Designing a minibinder against the arginine repressor

Target, the arginine repressor: MSQDAALDGHILNIVQTEKIAEQIDLQNSLKVRGYTIPQATLSRRLKKLKIAKIGGTYQVVDYNVPNLPLVLNLQVSDYGLIVLHTHPGNANSLAFFIDRKFVSFSFQPIQNSGILGTIAGDDTVLLIVKSKEQLKHVIQLLYDEFPYLKK

Starting binder: SPEDDEIAENIAEALLKTGKKRLEIYGRQGFSEKELEAVYRVYDKLFEVIFEIFAGTGDRAKLSPIFRRPRREFRRYFRRFLRRNS

Co-folded model of the target and the binder:
């Protein structure tokens, strides 16, 4: 949808996966991801996203505001399982979101997404792909849904 | 390997917990018995699929009980769950 939503996703991912001490470091990380933005714009986005400097690094300080499920990273295991990491306590809500969008329970029109189902721990979601041949397709669907995971 | 067996055990336990939680959530959302059976069948199938993934590179005899026990527990849970929601 909007470039603002994609930009915000990248900012959230960076501050939660990298140790960012200065706004210039955040600007540089965004530039690597294809976003060149003025400092004033970045400052407004940080305030909106409830990101503040705590103990020398930028951190999200208020997770109580409703957000889209945040995926910290995507990995593929040697077994061909897709692994999505979340903040502690968020795995079930992410898995539920994926279930509702991509996993058919036979009472809705079947979308052939290639995702058979999900397993959720506390901070980890495992996606079970129908076959290894569909793995690349499923990863692309996840990048389309969570574009900030592309590096 | 022993590390792979431990990973498999953790996944099987997580799958059981996930399946139970999904049935409870969808039950509270008013899913019919037929819809809840469809949810159950998806998660029941996942035990088999994940077992086969690990069995392809591991010791089938060691892996079988790791998935079979929680799968059986999930089946018992589903039967109790349906009685509560009937």
């Amino acid at each position: 949808m909007s470039q603002d939503a994609a930009l915000d996703g990248h900012i959230l991912n960076i501050v939660q996966t990298e140790k960012i001490a200065e706004q210039i470091d955040l600007q540089n990380s965004l530039k690597v991801r294809g976003y060149t933005i003025p400092q004033a714009t970045l400052s407004r986005r940080l305030k909106k996203l409830k990101i503040a400097k705590i103990g020398g690094t930028y951190q999200v300080v208020d997770y109580n505001v409703p957000n889209l499920p945040l995926v910290l990273n995507l990995q593929v295991s040697d077994y061909g399982l897709i692994v999505l990491h979340t903040h502690p306590g968020n795995a079930n809500s992410l898995a539920f979101f994926i279930d509702r969008k991509f996993v058919s329970f036979s009472f809705q029109p079947i979308q052939n997404s290639g995702i058979l189902g999900t397993i959720a721990g506390d901070d980890t979601v495992l996606l079970i792909v129908k076959s290894k041949e569909q793995l690349k397709h499923v990863i692309q669907l996840l990048y389309d849904e969570f574009p900030y995971l592309k590096k | 390997s022993p590390e792979d067996d431990e990973i498999a055990e953790n996944i099987a336990e997580a799958l059981l917990k996930t399946g139970k939680k999904r049935l409870e959530i969808y039950g509270r959302q008013g899913f019919s018995e037929k819809e809840l059976e469809a949810v159950y069948r998806v998660y029941d199938k996942l035990f088999e699929v994940i077992f086969e993934i690990f069995a392809g590179t591991g010791d089938r005899a060691k892996l079988s009980p790791i998935f079979r026990r929680p799968r059986r527990e999930f089946r018992r849970y589903f039967r109790r769950f349906l009685r509560r929601n009937s």

Every structure and every change in binding described here comes from computation, not from measurement.

1. What is the binding outcome of changing the binder's Ile25 to Val, Val39 to Ile and Leu46 to Arg? Prediction: a large reduction. The mutant cannot be placed reliably on the target. In the starting design, Leu46 on the second helix lies against the target's strand residues Leu116, Gly117 and Ile128. Burying a charge there is plausibly costly, though the other mutations may contribute.

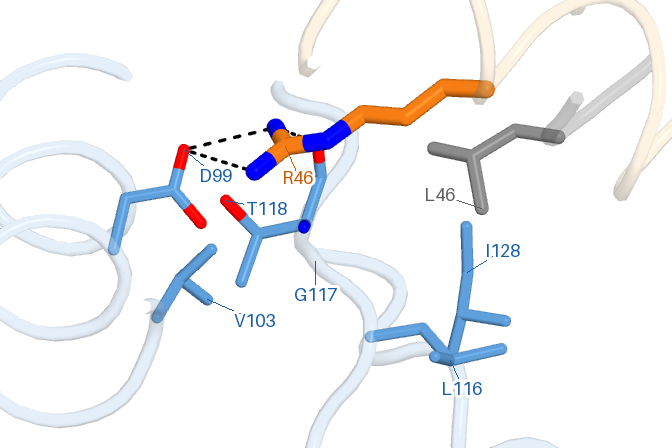
Leu46 to Arg near the target's Leu116, Gly117 and Ile128, with the old side chain gray, the new one orange and target residues blue. In every panel, a dashed line is a polar contact in that particular model; only those that persist from model to model count as bonds in the text.

2. Is a mutant with Ala14 to Asp, Lys21 to Arg and Leu46 to Tyr worth making for tighter binding? Prediction: no, it probably binds far worse. No trustworthy complex emerges. Tyrosine may be too bulky for Leu46's place, and Asp14 would bring a charge near the target's hydrophobic Ile119.

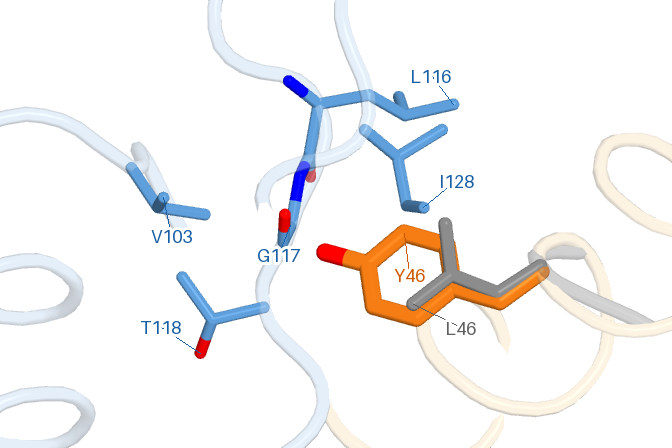
Leu46 to Tyr, laid onto the earlier pose, near the target's Leu116, Gly117 and Ile128.

3. If Tyr43 to Ser, Leu46 to Met and Phe54 to Met were the only differences from the running best, would binding stay the same? Prediction: no, it would fall sharply. Met46 reaches further along the target's strand, but Ser43 loses tyrosine's hydrogen bond to the target's Asp99 and its contact with Phe105. Met54 only grazes the target's Tyr79. Losing the aromatic rings may outweigh methionine's reach.

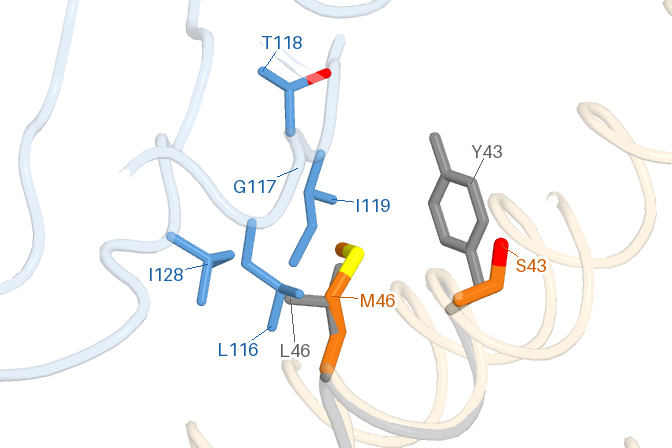
Leu46 to Met and Tyr43 to Ser, with the old binder laid onto the new pose, near the target's Leu116, Thr118 and Ile119.

4. With Ala14 to Met, Leu15 to His and Glu35 to Pro, does the binder hold the target more or less avidly? Prediction: much less avidly. The binding pose becomes uncertain. Histidine is a polar substitute for Leu15, which rests on the target's Ile119, and proline could distort the second helix where Glu35 meets the target's Phe107.

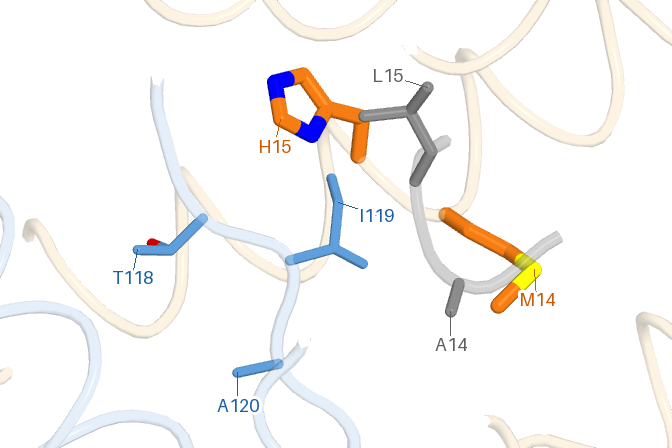
Ala14 to Met and Leu15 to His near the target's Thr118, Ile119 and Ala120.

5. What consequence do Lys21 to Val, Glu35 to Asp and Ala38 to Leu have for binding? Prediction: it becomes weaker. Leu38 gains a hold on the target's Phe105, but Val21 hardly reaches the target's Asn92, and Asp35 loses the target's Phe107. The longer lysine and glutamate seem better able to span those gaps.

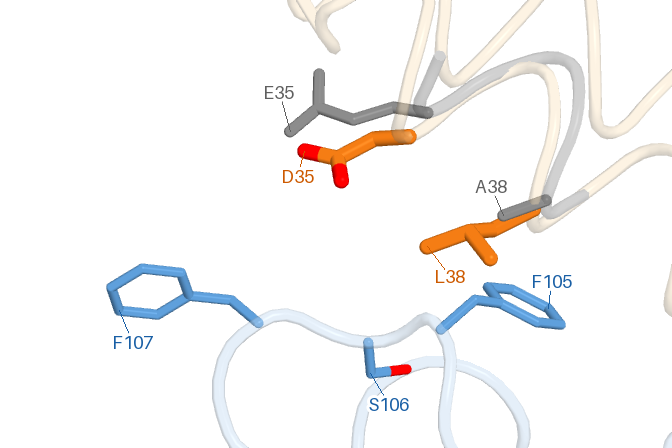
Ala38 to Leu and Glu35 to Asp near the target's Phe105, Ser106 and Phe107.

6. Which way does affinity move with Phe54 to Leu? Prediction: downward. Leucine still touches the target's Tyr79, but the binder's Asp4 loses its hydrogen bond to that residue. An aromatic ring may support this loop tyrosine better than an aliphatic chain does.

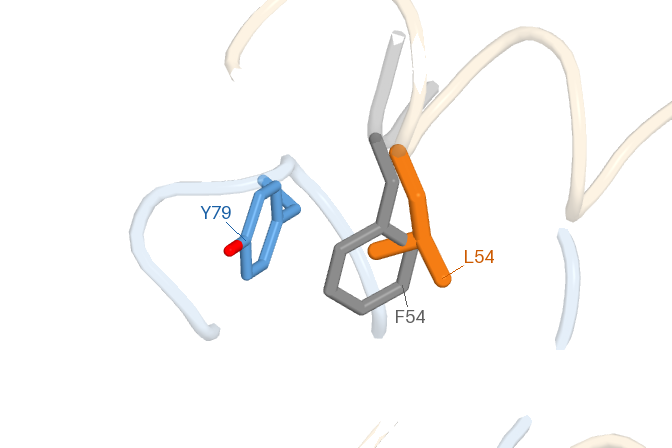
Phe54 to Leu beside the target's Tyr79.

7. What is the binding outcome of Ala14 to Leu with Ile50 to Leu? Prediction: an improvement. Where Ala14 only brushed the target's Ile119, leucine covers Ile119, Ala120 and Gly121. Leu50 keeps the contact with the target's Ile128, and the binder's Arg22 gains a hydrogen bond to the target's Asn92. Extra hydrophobic coverage may help, but neither mutation is tested alone. Both enter the running best.

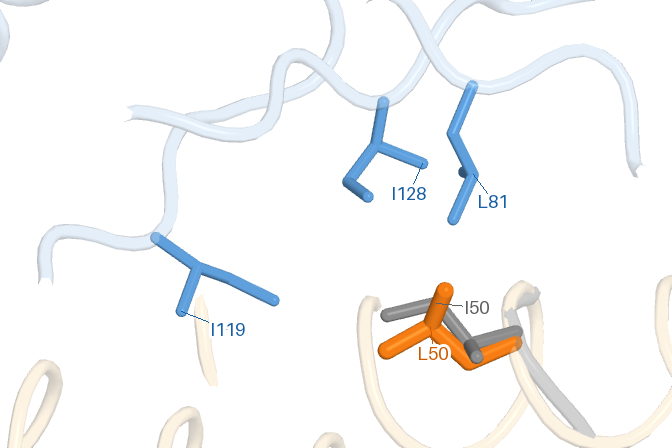
Ile50 to Leu, with the old binder laid onto the new pose, near the target's Leu81, Ile119 and Ile128.

8. Would Ile25 to Leu, Val42 to Leu and Leu50 to His be worth synthesizing? Prediction: no, binding is probably far worse. No dependable pose is found. These positions face the target's Phe96, Phe105 and Ile128, respectively. Polar histidine may suit Ile128 poorly, and a larger residue at 42 could crowd the interface.

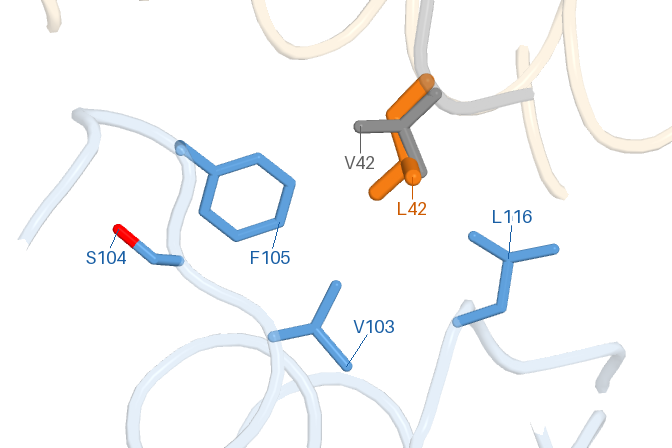
Val42 to Leu near the target's Val103, Phe105 and Leu116.

9. Would binding remain the same with Leu15 to Tyr and Val39 to Glu? Prediction: no, it would decrease greatly. The mutant has no convincing placement. Leu15 and Val39 make nonpolar contacts with the target's Ile119 and Phe105, so added bulk at the first or charge at the second could be responsible.

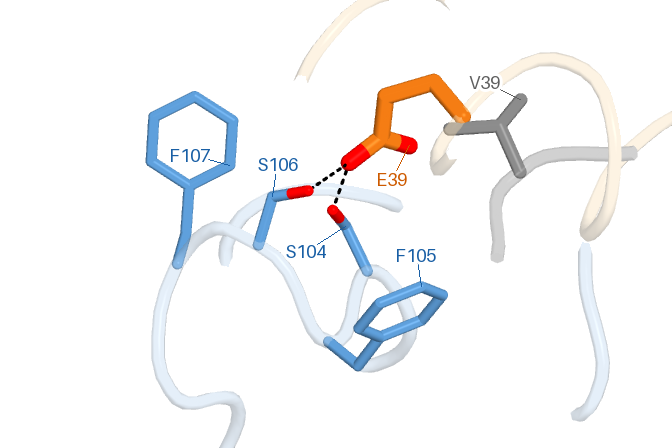
Val39 to Glu near the target's Phe105 and Phe107.

10. Does the Gln29 to Glu mutant bind more or less avidly than the running best? Prediction: about equally. Glutamine on the first helix skims the target's Phe96 and Arg100, while glutamate forms a salt bridge with Arg100. The cost of shedding water may offset that attraction. The running best is unchanged.

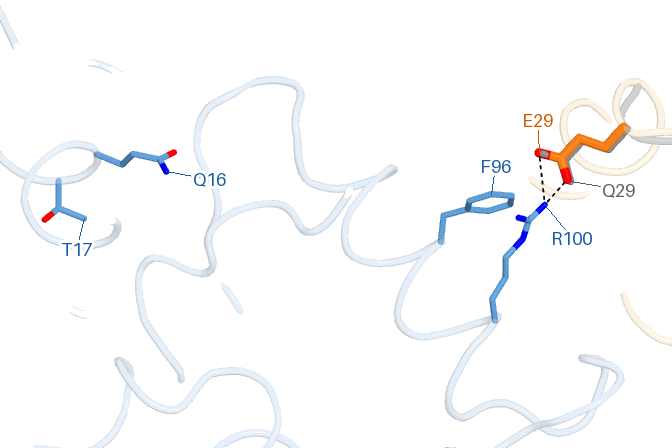
Gln29 to Glu near the target's Phe96 and Arg100.

11. What do Ile25 to Gln, Gln29 to Glu and Gly56 to Pro together do to binding? Prediction: it becomes stronger. Gln25 keeps isoleucine's contact with the target's Phe96 and adds a hydrogen bond to Asn92. Glu29 leans on the same ring and pairs with the target's Arg100. Pro56, like glycine, makes no lasting target contact but may stiffen its loop. Since Glu29 alone changed little, the gain probably needs at least one of its companions. All three are carried forward.

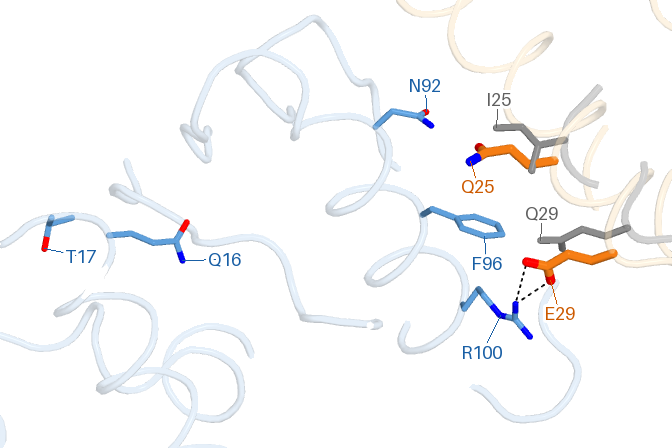
Gln29 to Glu and Ile25 to Gln near the target's Asn92, Phe96 and Arg100.

12. In which direction does Glu33 to Arg shift affinity? Prediction: it essentially stays put. Neither side chain on the second helix engages the target steadily, which probably explains why reversing the charge matters so little. The mutation is not kept.

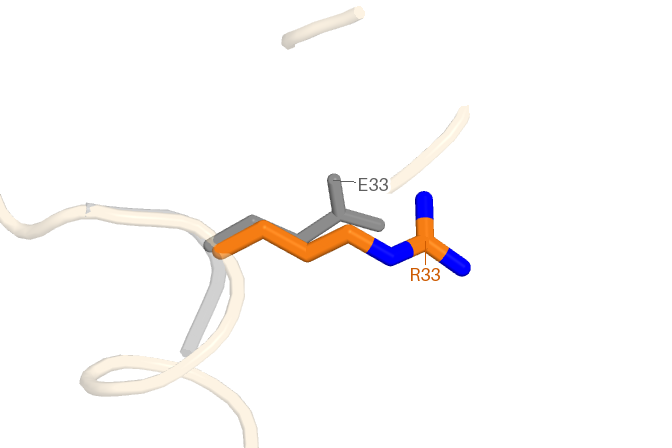
Glu33 to Arg, with no target residue close enough to be drawn.

13. What is the binding outcome of Tyr43 to Arg? Prediction: a large reduction. Arginine hydrogen-bonds to the backbone of the target's Thr118 but gives up tyrosine's contacts with Asp99 and Phe105. Further off, the binder's Asp4 and Ile7 let go of the target's Tyr79. A rigid ring tipped with a hydroxyl appears to fit here better than a flexible cation, despite the nearby acid.

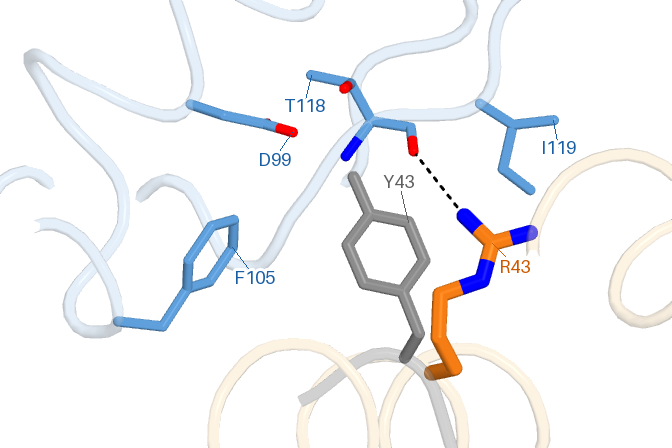
Tyr43 to Arg near the target's Asp99, Phe105 and Thr118.

14. Is a mutant with Glu29 to Tyr, Tyr43 to Lys and Leu46 to Ile a good bet for tighter binding? Prediction: no, it probably binds worse. Lys43 forms a salt bridge with the target's Asp99 but loses Phe105. Ile46 no longer reaches the target's Ile128, and Tyr29 has a hydrogen bond to the target's Arg100 in place of the salt bridge. The binder's Thr18 also leaves the target's Ile119 and Ala120. The new ion pair apparently cannot cover these losses.

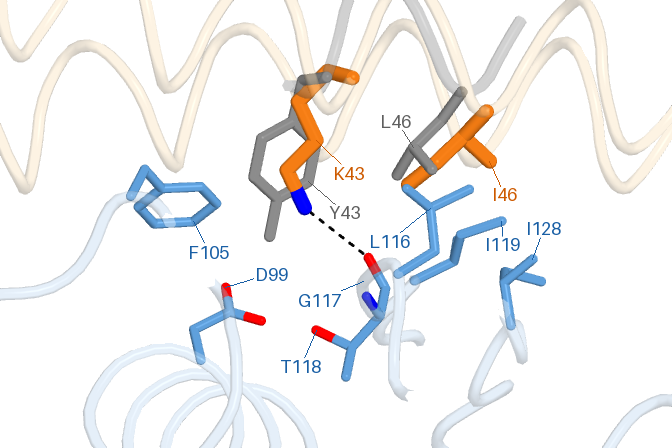
Leu46 to Ile and Tyr43 to Lys near the target's Asp99, Leu116 and Ile128.

15. If Thr57 to Val were the only change, would binding remain the same? Prediction: no, it would increase. Threonine in this binder loop just grazes the target's Tyr79, whereas valine settles against it. Swapping a hydroxyl for a methyl keeps the shape and likely offers the ring a better nonpolar partner. Elsewhere, Ala38 gains contact with the target's Phe107. Val57 joins the running best.

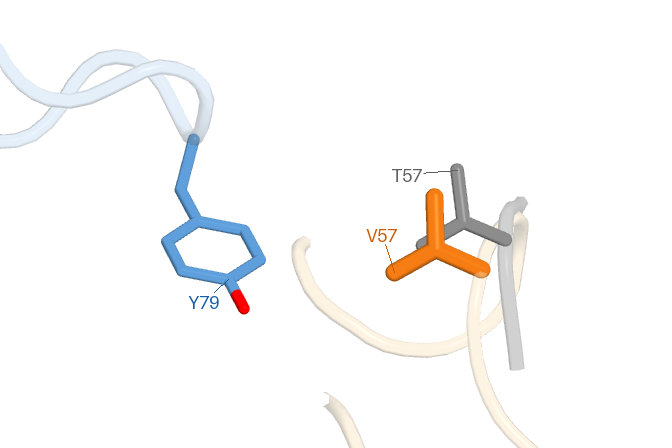
Thr57 to Val beside the target's Tyr79.

16. Do Glu29 to Tyr, Glu35 to His and Val39 to Tyr make binding more or less avid? Prediction: less avid. The new side chains still meet the target's Phe96, Phe107 and Phe105, respectively, but the salt bridge to its Arg100 is gone. The binder's Tyr26 and Ala38 also lose contacts, suggesting that the added rings disturb the fit.

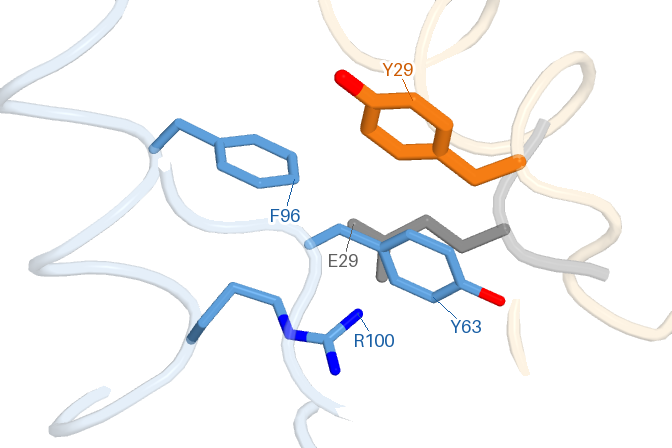
Glu29 to Tyr near the target's Phe96 and Arg100.

17. What consequence do Val39 to Leu and Tyr43 to Asn have? Prediction: binding becomes weaker. Leu39 stays against the target's Phe105. In the running best, Tyr43 hydrogen-bonds to the target's Asp99 and Thr118, while asparagine only brushes Thr118. Its shorter reach is a likely cause, though Leu39 may share the blame.

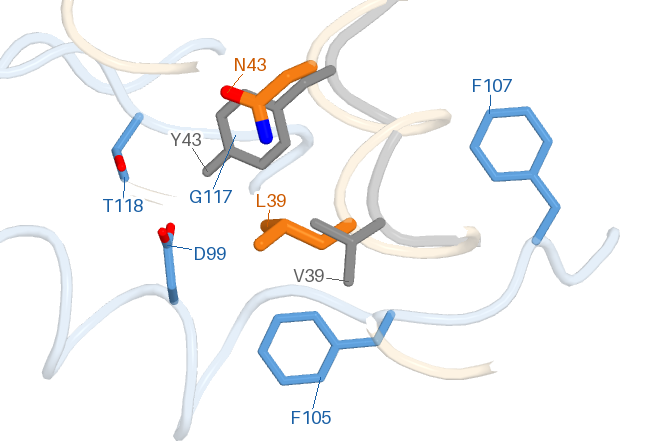
Tyr43 to Asn and Val39 to Leu near the target's Asp99, Phe105 and Thr118.

18. Where does affinity go with Glu35 to Leu and Tyr43 to Lys? Prediction: steeply downward. No reliable complex is obtained, so new contacts cannot explain the result. The decline agrees with every other replacement of Tyr43, but Leu35, at a position facing the target's Phe107, may also matter.

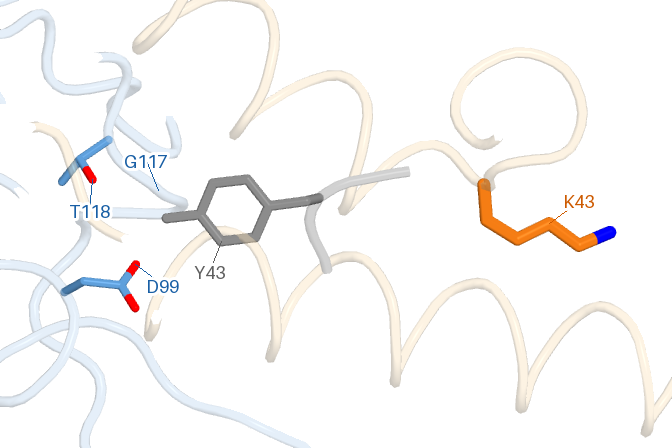
Tyr43 to Lys, laid onto the earlier pose, near the target's Asp99, Gly117 and Thr118.

The best design overall is mutant 15, carrying Ala14 to Leu, Ile25 to Gln, Gln29 to Glu, Ile50 to Leu, Gly56 to Pro and Thr57 to Val. It is predicted to bind far better than the starting design, with a confidently modelled interface.

Final binder: SPEDDEIAENIAELLLKTGKKRLEQYGREGFSEKELEAVYRVYDKLFEVLFEIFAPVGDRAKLSPIFRRPRREFRRYFRRFLRRNS

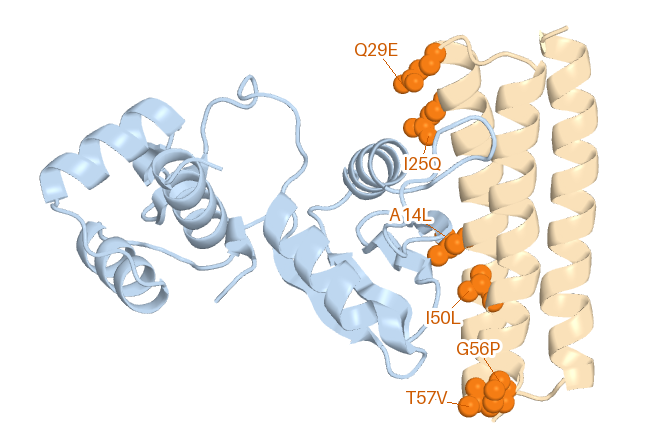
The whole final complex, with the target pale blue, the binder pale orange and the side chains that differ from the start as orange spheres.

So what does this target want? The predictions favor aliphatic side chains over its strands: binder Leu15 on Ile119, Leu46 on Leu116, Gly117 and Ile128, and Leu50 on Ile128. Leu14 is kept, though its contacts vary between models. On the target's loops, they favor compact valines at binder positions 39 and 42 against Phe105, and aromatic Phe54 with nonpolar Val57 against Tyr79.

Along the target's helix, the favored chemistry is mixed. Binder Arg22 and Tyr26 engage Asp99, Gln25 lies against Phe96, and Glu29 pairs with Arg100. Binder Tyr43 links the target's Asp99 to its Thr118, and every mutant replacing it is predicted to bind worse.

The predictions argue against replacing Tyr43 or Phe54, each tested alone. More tentatively, since the mutations came in groups, they disfavor changing Leu46, putting charged, polar or bulky residues at 15, 39 or 50, and shortening the side chains at 21 and 35.